The site on this thioredoxin domain-containing protein from Bacteroidota poses a problem of mixed chemistry. Tyrosine and phenylalanine rings lie among threonines, a lysine and an arginine, so a binder has to cover nonpolar surface while accommodating hydroxyl groups and positive charges. The starting design is a helical minibinder of 84 residues. All structures and binding changes described here are predictions of a computational model, not experimental observations.

Target sequence: MKRLAFILLLMVSGFACTQAQTMPETIAPFKILTTKDQNLTPADLPKNKPVVLIYFAPDCPHCQKLIRELKPDMDKLKKFEVVMITFTDIRMVKTFENDYGLDKYPNFILGTEGYTYTVQRYYQLKHTPFVAIYGKNGQLQQYFDKAPEGKDVIAALKKV

Starting binder: MSPEEQFRRVQRFLEQFFRLQRRLFQQQGGQQTEGDRQRNRRQYEQWYRQYRQRYGGDDPEVQRAFRQVMEAQDEPWYQEFLRQ

The two are predicted to dock like this:
């Protein structure tokens, strides 16, 4: 019984370690069309600034809820470049940006990867929203792949 | 067809298409010449014809996905994606 429990514990630990290492260490090599009608790649992001990548869909209720929950804490996001990426038509992204007043925040960049689905494939996404936090050194600090609440995202941002 | 079902069909198509692209990328040493990309384009076009025949014709969203990926083949950001 003790050896079987040890084997089971190792399998659980191995699974947990695998899960912790399944996400890439660096941001996706994306090209997005922004709401300002400009193409943007990771090379265009501010250097030595931490980044929050949010993969979303404008009509996704959990994505809408996340943004509403983040709005009271925009001051805590100011040190980050926030890159919000979807696959939908740019007109839907512009509408979303305006409806949630995100155009007021210069550190927010919203755009679409279109139908290449490169970012989705890079992170192997099954659900939206997805959140990934990268430090100043460009390394992944934390991610959320199961409809995170705003409070949990804010708590993670404080550790960066 | 529901929007969710269509999204999953495009995602499944791209999964198969990316597997082909990555196989060729790796066989070509992880760095493609222009000649490699020209030969690959012909292979992708033939593969897409077979895909359409196998899965019952033309899905407009799948066709759009195919075209966009074909347009991206020569771009550095996409080559970086294939390298990952």

Each step makes one or more replacements in the binder and compares the result with the running best, which at first is the starting design.

Step 1 changes F to V at position 7, in the first helix, where the ring rests against the target's F87, Y117 and Q120. The variant ranks far lower, and the model cannot place it reliably. Valine is probably too short to fill the space the ring occupies.

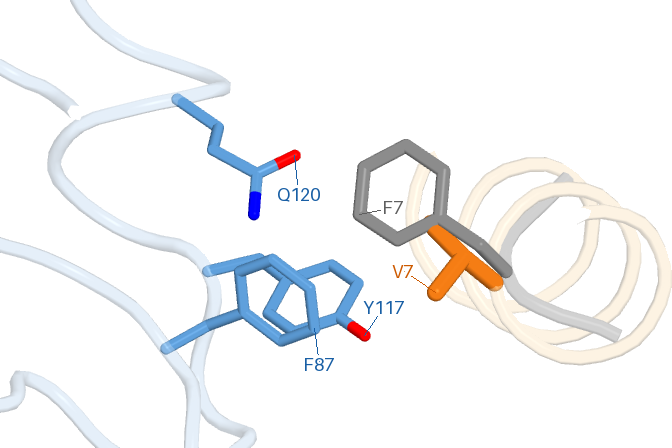
F to V at position 7, overlaid on the earlier pose near target F87, Y117 and Q120, with the old side chain gray, the new one orange and target residues blue. Each close-up shows one of several predicted models, with close polar atoms joined by dashes; the text goes by what most predictions agree on, which may be fewer bonds.

Step 2 combines R to M at position 64 with F to I at position 81. In the third helix, R64 lies against target Y115; in the fourth, F81 covers target T118, R121 and Y122. Predicted binding is reduced. No dependable pose emerges, and the effects of the two replacements cannot be separated.

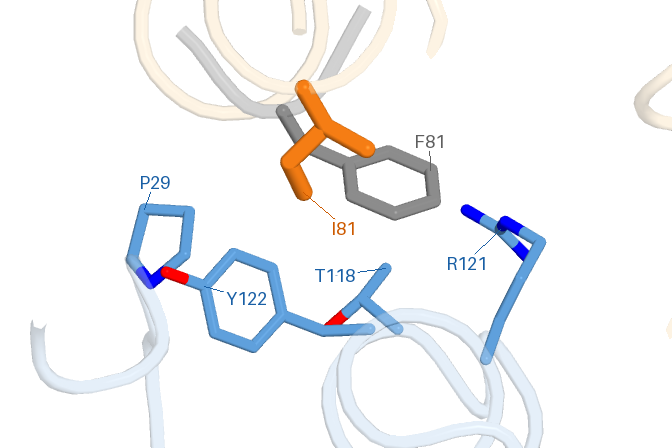
F to I at position 81, with target P29, T118, R121 and Y122.

Step 3 makes E to T at position 15, which touches target R121, and Q to K at position 68, which lies on target Y115 and hydrogen-bonds to its backbone. The pair ranks much worse, with no trustworthy placement. Lysine cannot reproduce the hydrogen bonding of an amide, which may matter, though the threonine could also be responsible.

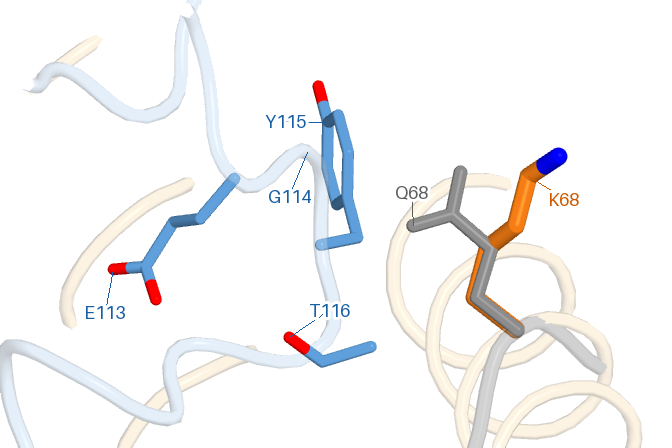
Q to K at position 68, overlaid on the earlier pose near target Y115 and T116.

Step 4 pairs E to P at position 75, a loop residue forming a salt bridge with target K31, with F to Y at position 81, the ring over target T118, R121 and Y122. The modelled interface deteriorates sharply and the pose becomes uncertain. Proline removes a charge and constrains the loop, while tyrosine adds a hydroxyl to accommodate; either might be costly.

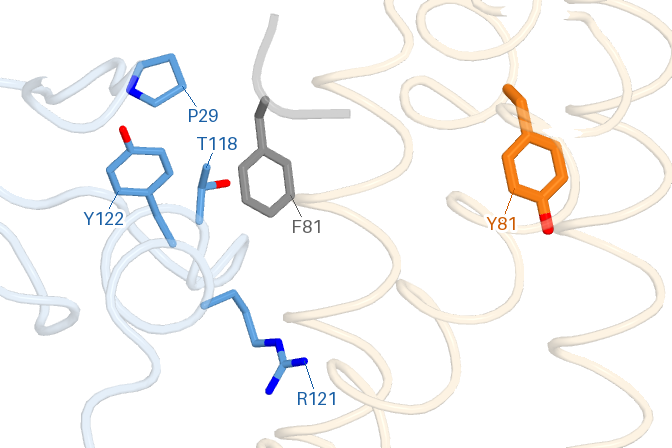
F to Y at position 81, overlaid on the earlier pose near target T118, R121 and Y122.

Step 5 changes W to L at position 77, where the fourth helix meets the target's F30, K31, T116 and T118. This is predicted to impair binding severely. The model finds no convincing arrangement, suggesting that leucine cannot substitute for a flat aromatic face here.

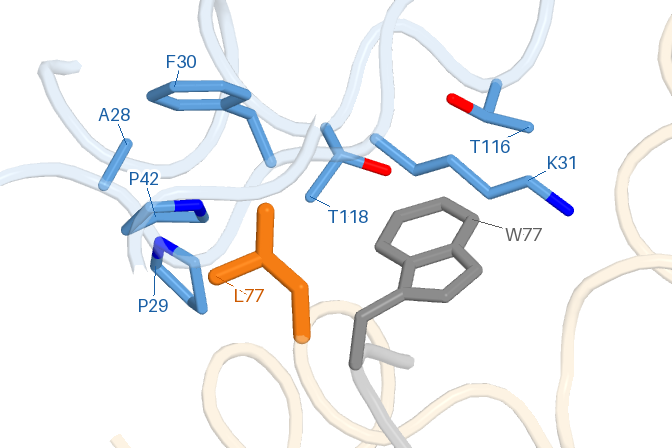
W to L at position 77, overlaid on the earlier pose near target F30, K31, T116 and T118.

Step 6 changes Q to N at position 11, a first-helix residue that only grazes target Y117, Q120 and L125. The variant ranks higher and becomes the running best. N11 hydrogen-bonds to target R121, including through a backbone group. The shorter side chain plausibly holds its amide in a more useful place.

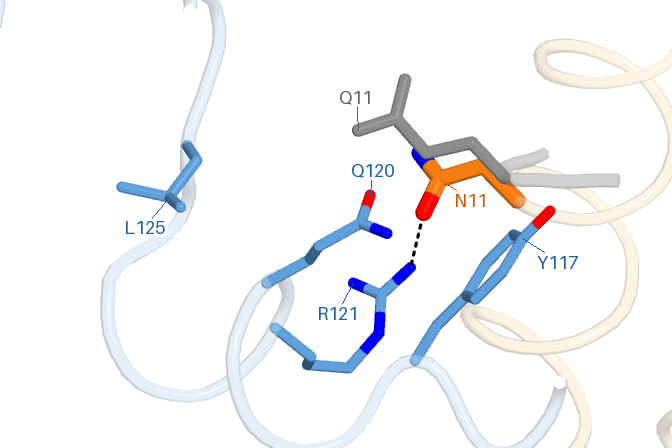
Q to N at position 11, with target Y117, Q120, R121 and L125.

Step 7 makes E to Q at position 15 and F to S at position 81. Both old residues touch target R121, and F81 also covers T118 and Y122. Predicted binding is improved, and both replacements are kept. Q15 has no lasting contact, while S81 sits against target T118 and hydrogen-bonds to R121.

The binder also shifts: its V10 and L14 reach target Y115, and its N11 bonds to target Y117. In exchange, binder F7 and V10 leave Y117, and R64 leaves Y115. The gain may come from this reseating, but neither replacement can be credited alone.

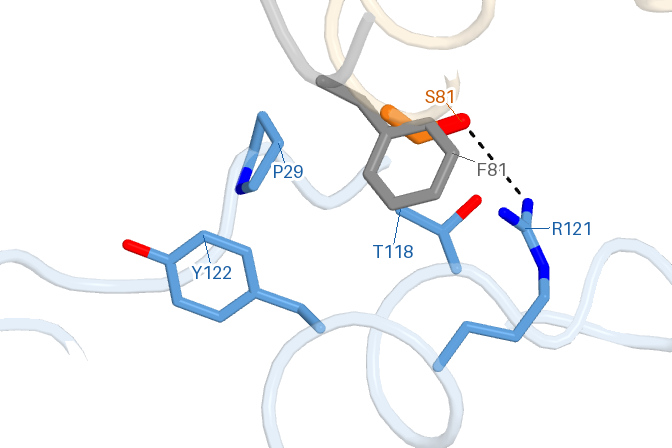
F to S at position 81, with target T118, R121 and Y122.

Step 8 changes W to Y at position 77, whose indole now touches target K31 and T116. The modelled interface improves, making this the running best. Y77 lies against target P29, F30, K31 and T118. Binder Y78 gains a hydrogen bond to target R121 as S81 gives up its bond there and its packing on T118. Tyrosine seems to preserve the aromatic face that leucine lacks while fitting this pose better than tryptophan.

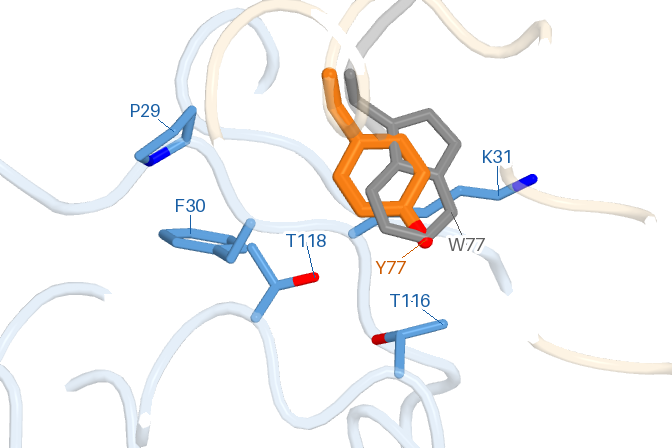
W to Y at position 77, with target P29, F30, K31, T116 and T118.

Step 9 makes Q to E at position 15, which just brushes target L9, and Y to W at position 77, which rests on target P29, F30, K31 and T118. The result ranks far lower. E15 finds no stable partner, and W77 touches target K31, T116 and T118 but misses P29 and F30. The pose moves, and the bond to target R121 passes from binder Y78 back to S81. Undoing the tyrosine's fit is a likely cause, although the glutamate may contribute.

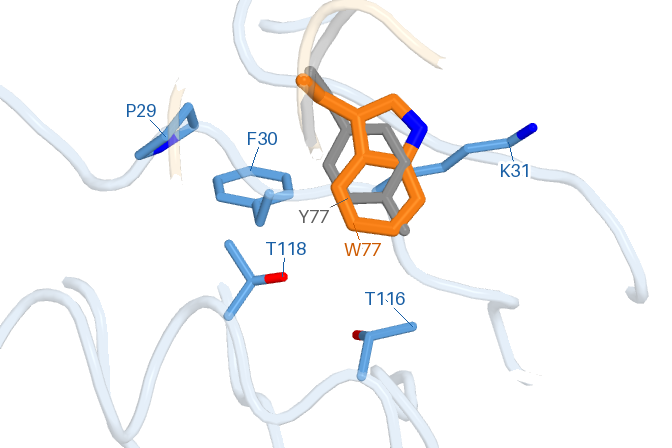
Y to W at position 77, with target P29, F30, K31, T116 and T118.

Step 10 changes E to F at position 80, in the fourth helix against target P29. Predicted binding is greatly reduced. F80 still touches the proline, but the binder moves, its Y77 leaving target F30 and its Y78 losing the bond to R121. Rings often pack well on proline, yet this one appears to displace its neighbors.

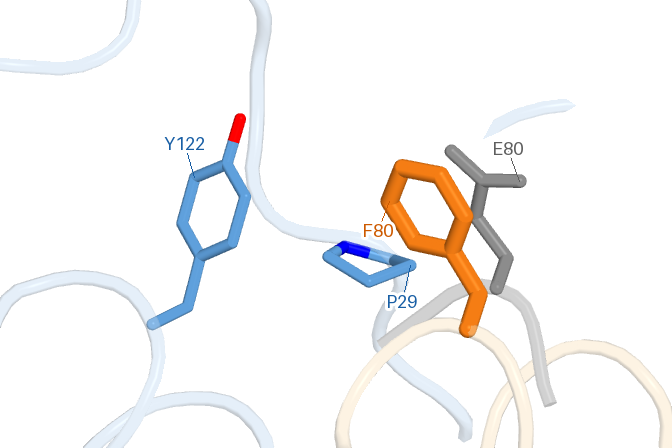
E to F at position 80, with target P29 and Y122.

Step 11 combines A to W at position 65, which sits against target Y115, with V to L at position 69, which lightly touches target Y115 and T116. The design ranks much worse and cannot be positioned with confidence. Both replacements enlarge the third helix's contact face, so crowding is plausible, without singling out either.

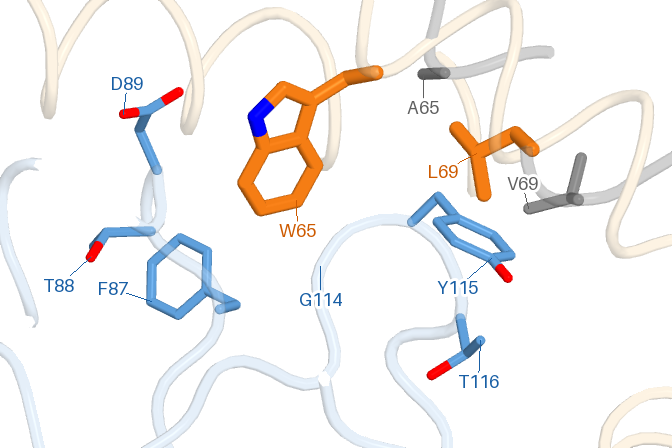
A to W at position 65 and V to L at position 69, with target F87, Y115 and T116.

Step 12 changes S to D at position 81, now only in faint contact with target P29 and T118. The modelled interface deteriorates markedly. D81 packs against and hydrogen-bonds to target T118 and forms a salt bridge with R121. However, the pose shifts, pulling binder F18 off target T116 and Y117 and binder Y77 off F30. The attractive local bonds seem to cost more in packing than they return.

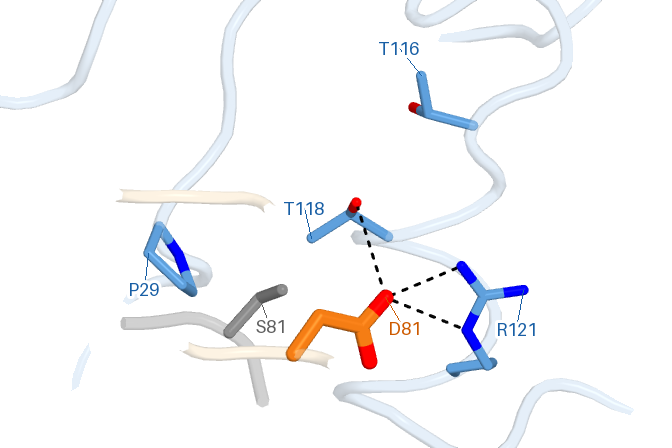
S to D at position 81, with target P29, T116, T118 and R121.

Step 13 changes F to Y at position 7, where the binder's ring now contacts target I7 and F87. Predicted binding is essentially unchanged, and the running best keeps phenylalanine. Y7 retains the contact with F87 but not the one with the isoleucine. The ring seems to be what counts, with the hydroxyl offering no evident benefit.

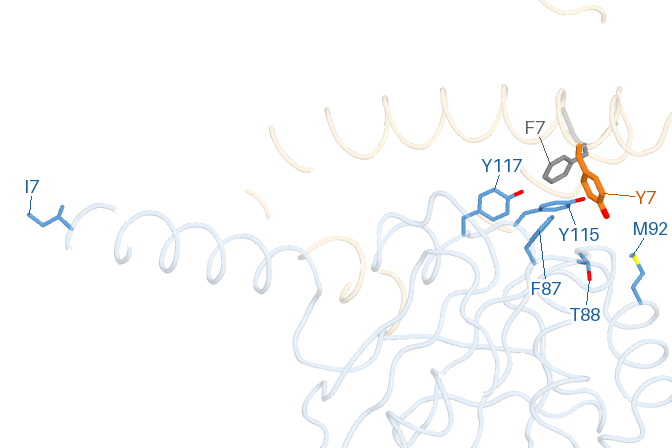
F to Y at position 7, with target I7, F87, Y115 and Y117.

Step 14 changes E to Y at position 75, the loop glutamate that lies along target K31 and pairs with its charge. This is predicted to impair binding heavily, and no reliable pose is found. Tyrosine, like the earlier proline, cannot form the salt bridge, which points to a need for negative charge here.

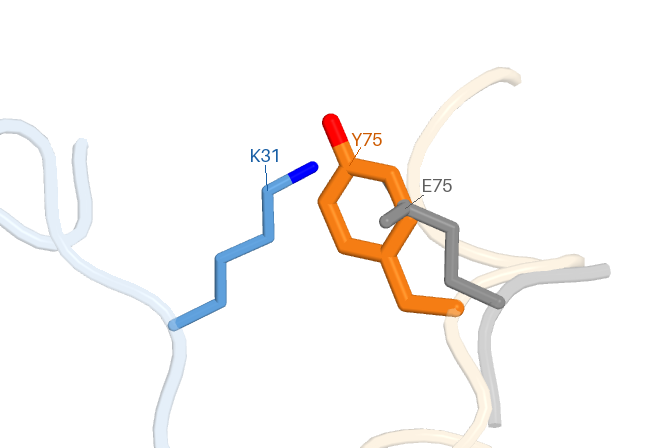
E to Y at position 75, overlaid on the earlier pose near target K31.

Step 15 changes E to I at position 61, a third-helix residue that both packs against and hydrogen-bonds to target Y115. The variant ranks far worse. I61 keeps the packing but loses the bond. The binder slides, its P3 meeting target D59 and its Q6 bonding to Y115, while its N11, L14 and F18 lose contacts along target Y115 to Y117. The glutamate's bond probably helps fix the binder's register.

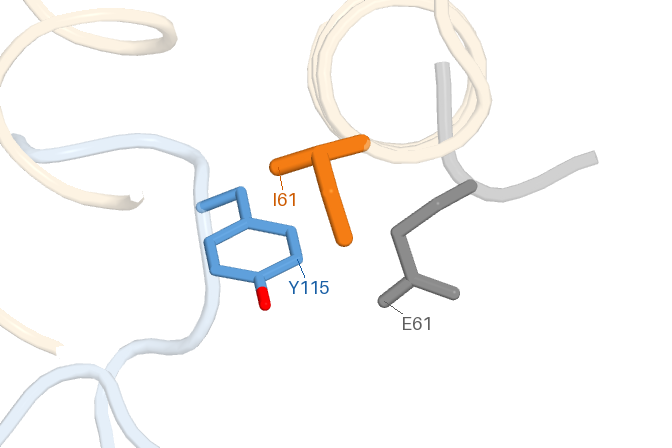
E to I at position 61, with target Y115.

Step 16 changes F to L at position 18, where the first helix spans target T116, Y117 and R121. Predicted binding falls steeply. L18 reaches only R121, and the pose moves: binder P3 meets target D59, F87 and T88, while N11 loses its bond to Y117 and L14 and E61 lose their packing on Y115. Leucine apparently lacks the breadth to hold this patch.

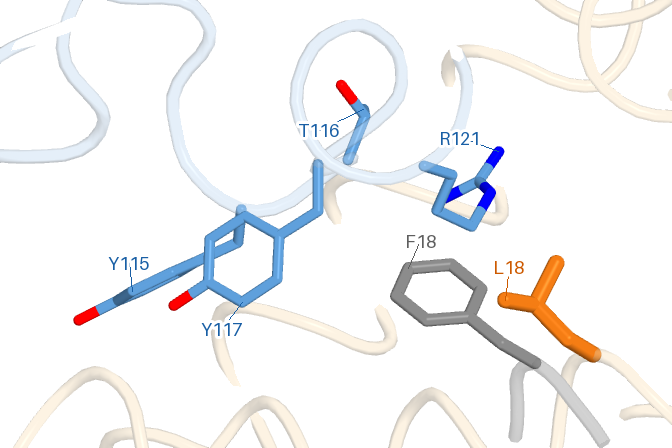
F to L at position 18, with target Y115, T116, Y117 and R121.

Step 17 changes F to M at position 7, the ring against target I7 and F87. The design ranks much lower. M7 makes no persistent contact, and in the altered pose binder F18 leaves target T116 and Y78 loses its bond to R121. Together with valine and tyrosine, this suggests that the position needs a ring and that hydrophobicity is insufficient.

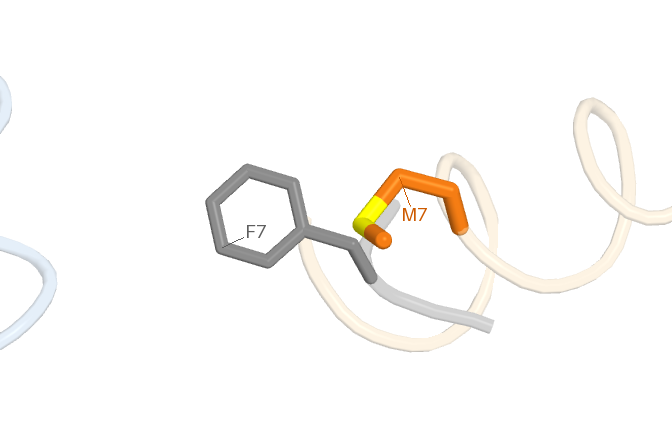
F to M at position 7, with the old binder overlaid on the new pose and no target residue near enough to draw.

Step 18 changes E to K at position 61, the glutamate that rests on and bonds to target Y115. The modelled interface deteriorates strongly. K61 scarcely reaches the tyrosine, the binder shifts, and its Y78 loses the bond to target R121. Neither lysine nor isoleucine has a side chain that accepts hydrogen bonds, a likely shared shortcoming.

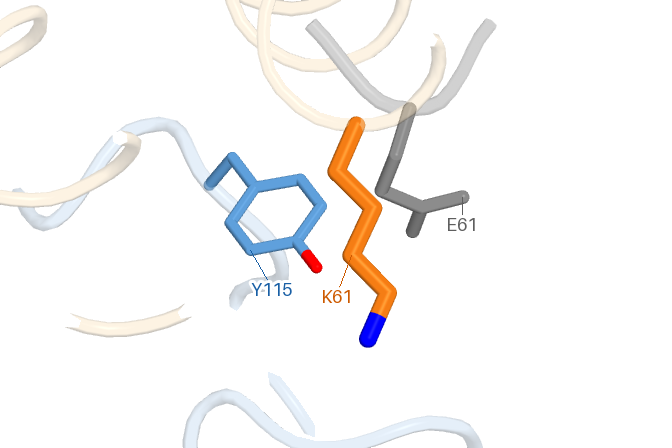
E to K at position 61, with target Y115.

The best design overall comes from step 8. It carries Q to N at position 11, E to Q at position 15, W to Y at position 77 and F to S at position 81. It ranks far higher than the start, and its interface is predicted with confidence.

Final binder: MSPEEQFRRVNRFLQQFFRLQRRLFQQQGGQQTEGDRQRNRRQYEQWYRQYRQRYGGDDPEVQRAFRQVMEAQDEPYYQESLRQ

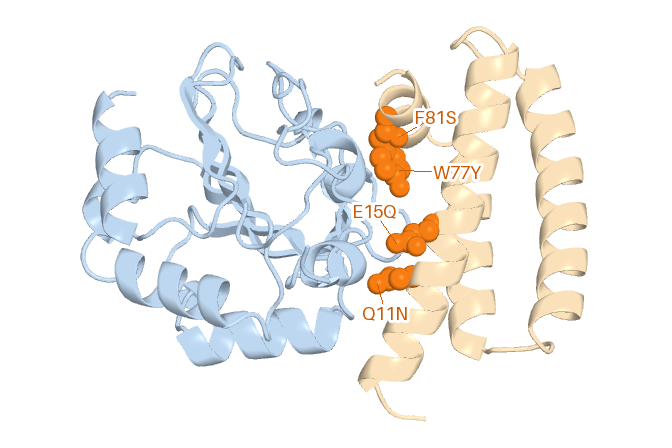
The final complex, with the target pale blue, the binder pale orange and the side chains that differ from the start as orange spheres.

For this target, the predictions favor aromatic rings at three binder positions: phenylalanine or tyrosine at 7 against target F87, phenylalanine at 18 across T116, Y117 and R121, and tyrosine at 77 against P29 to K31 and T118. They also favor well-placed polar groups: asparagine at 11, which ends up bonding to target Y117 and the backbone of I7, glutamate at 61 for Y115, and glutamate at 75 for K31. Binder V10, L14, A65 and Q68 complete the surround of target Y115, and Y78 bonds to R121, though none of these is tested alone. Serine at 81 and glutamine at 15 are supported as a pair.

The predictions argue against trading the rings for aliphatic chains, giving up the glutamates at 61 and 75, or adding bulk at 80 or at 65 and 69 together. Aspartate at 81 shows that even a new salt bridge can rank poorly when the packing elsewhere comes apart.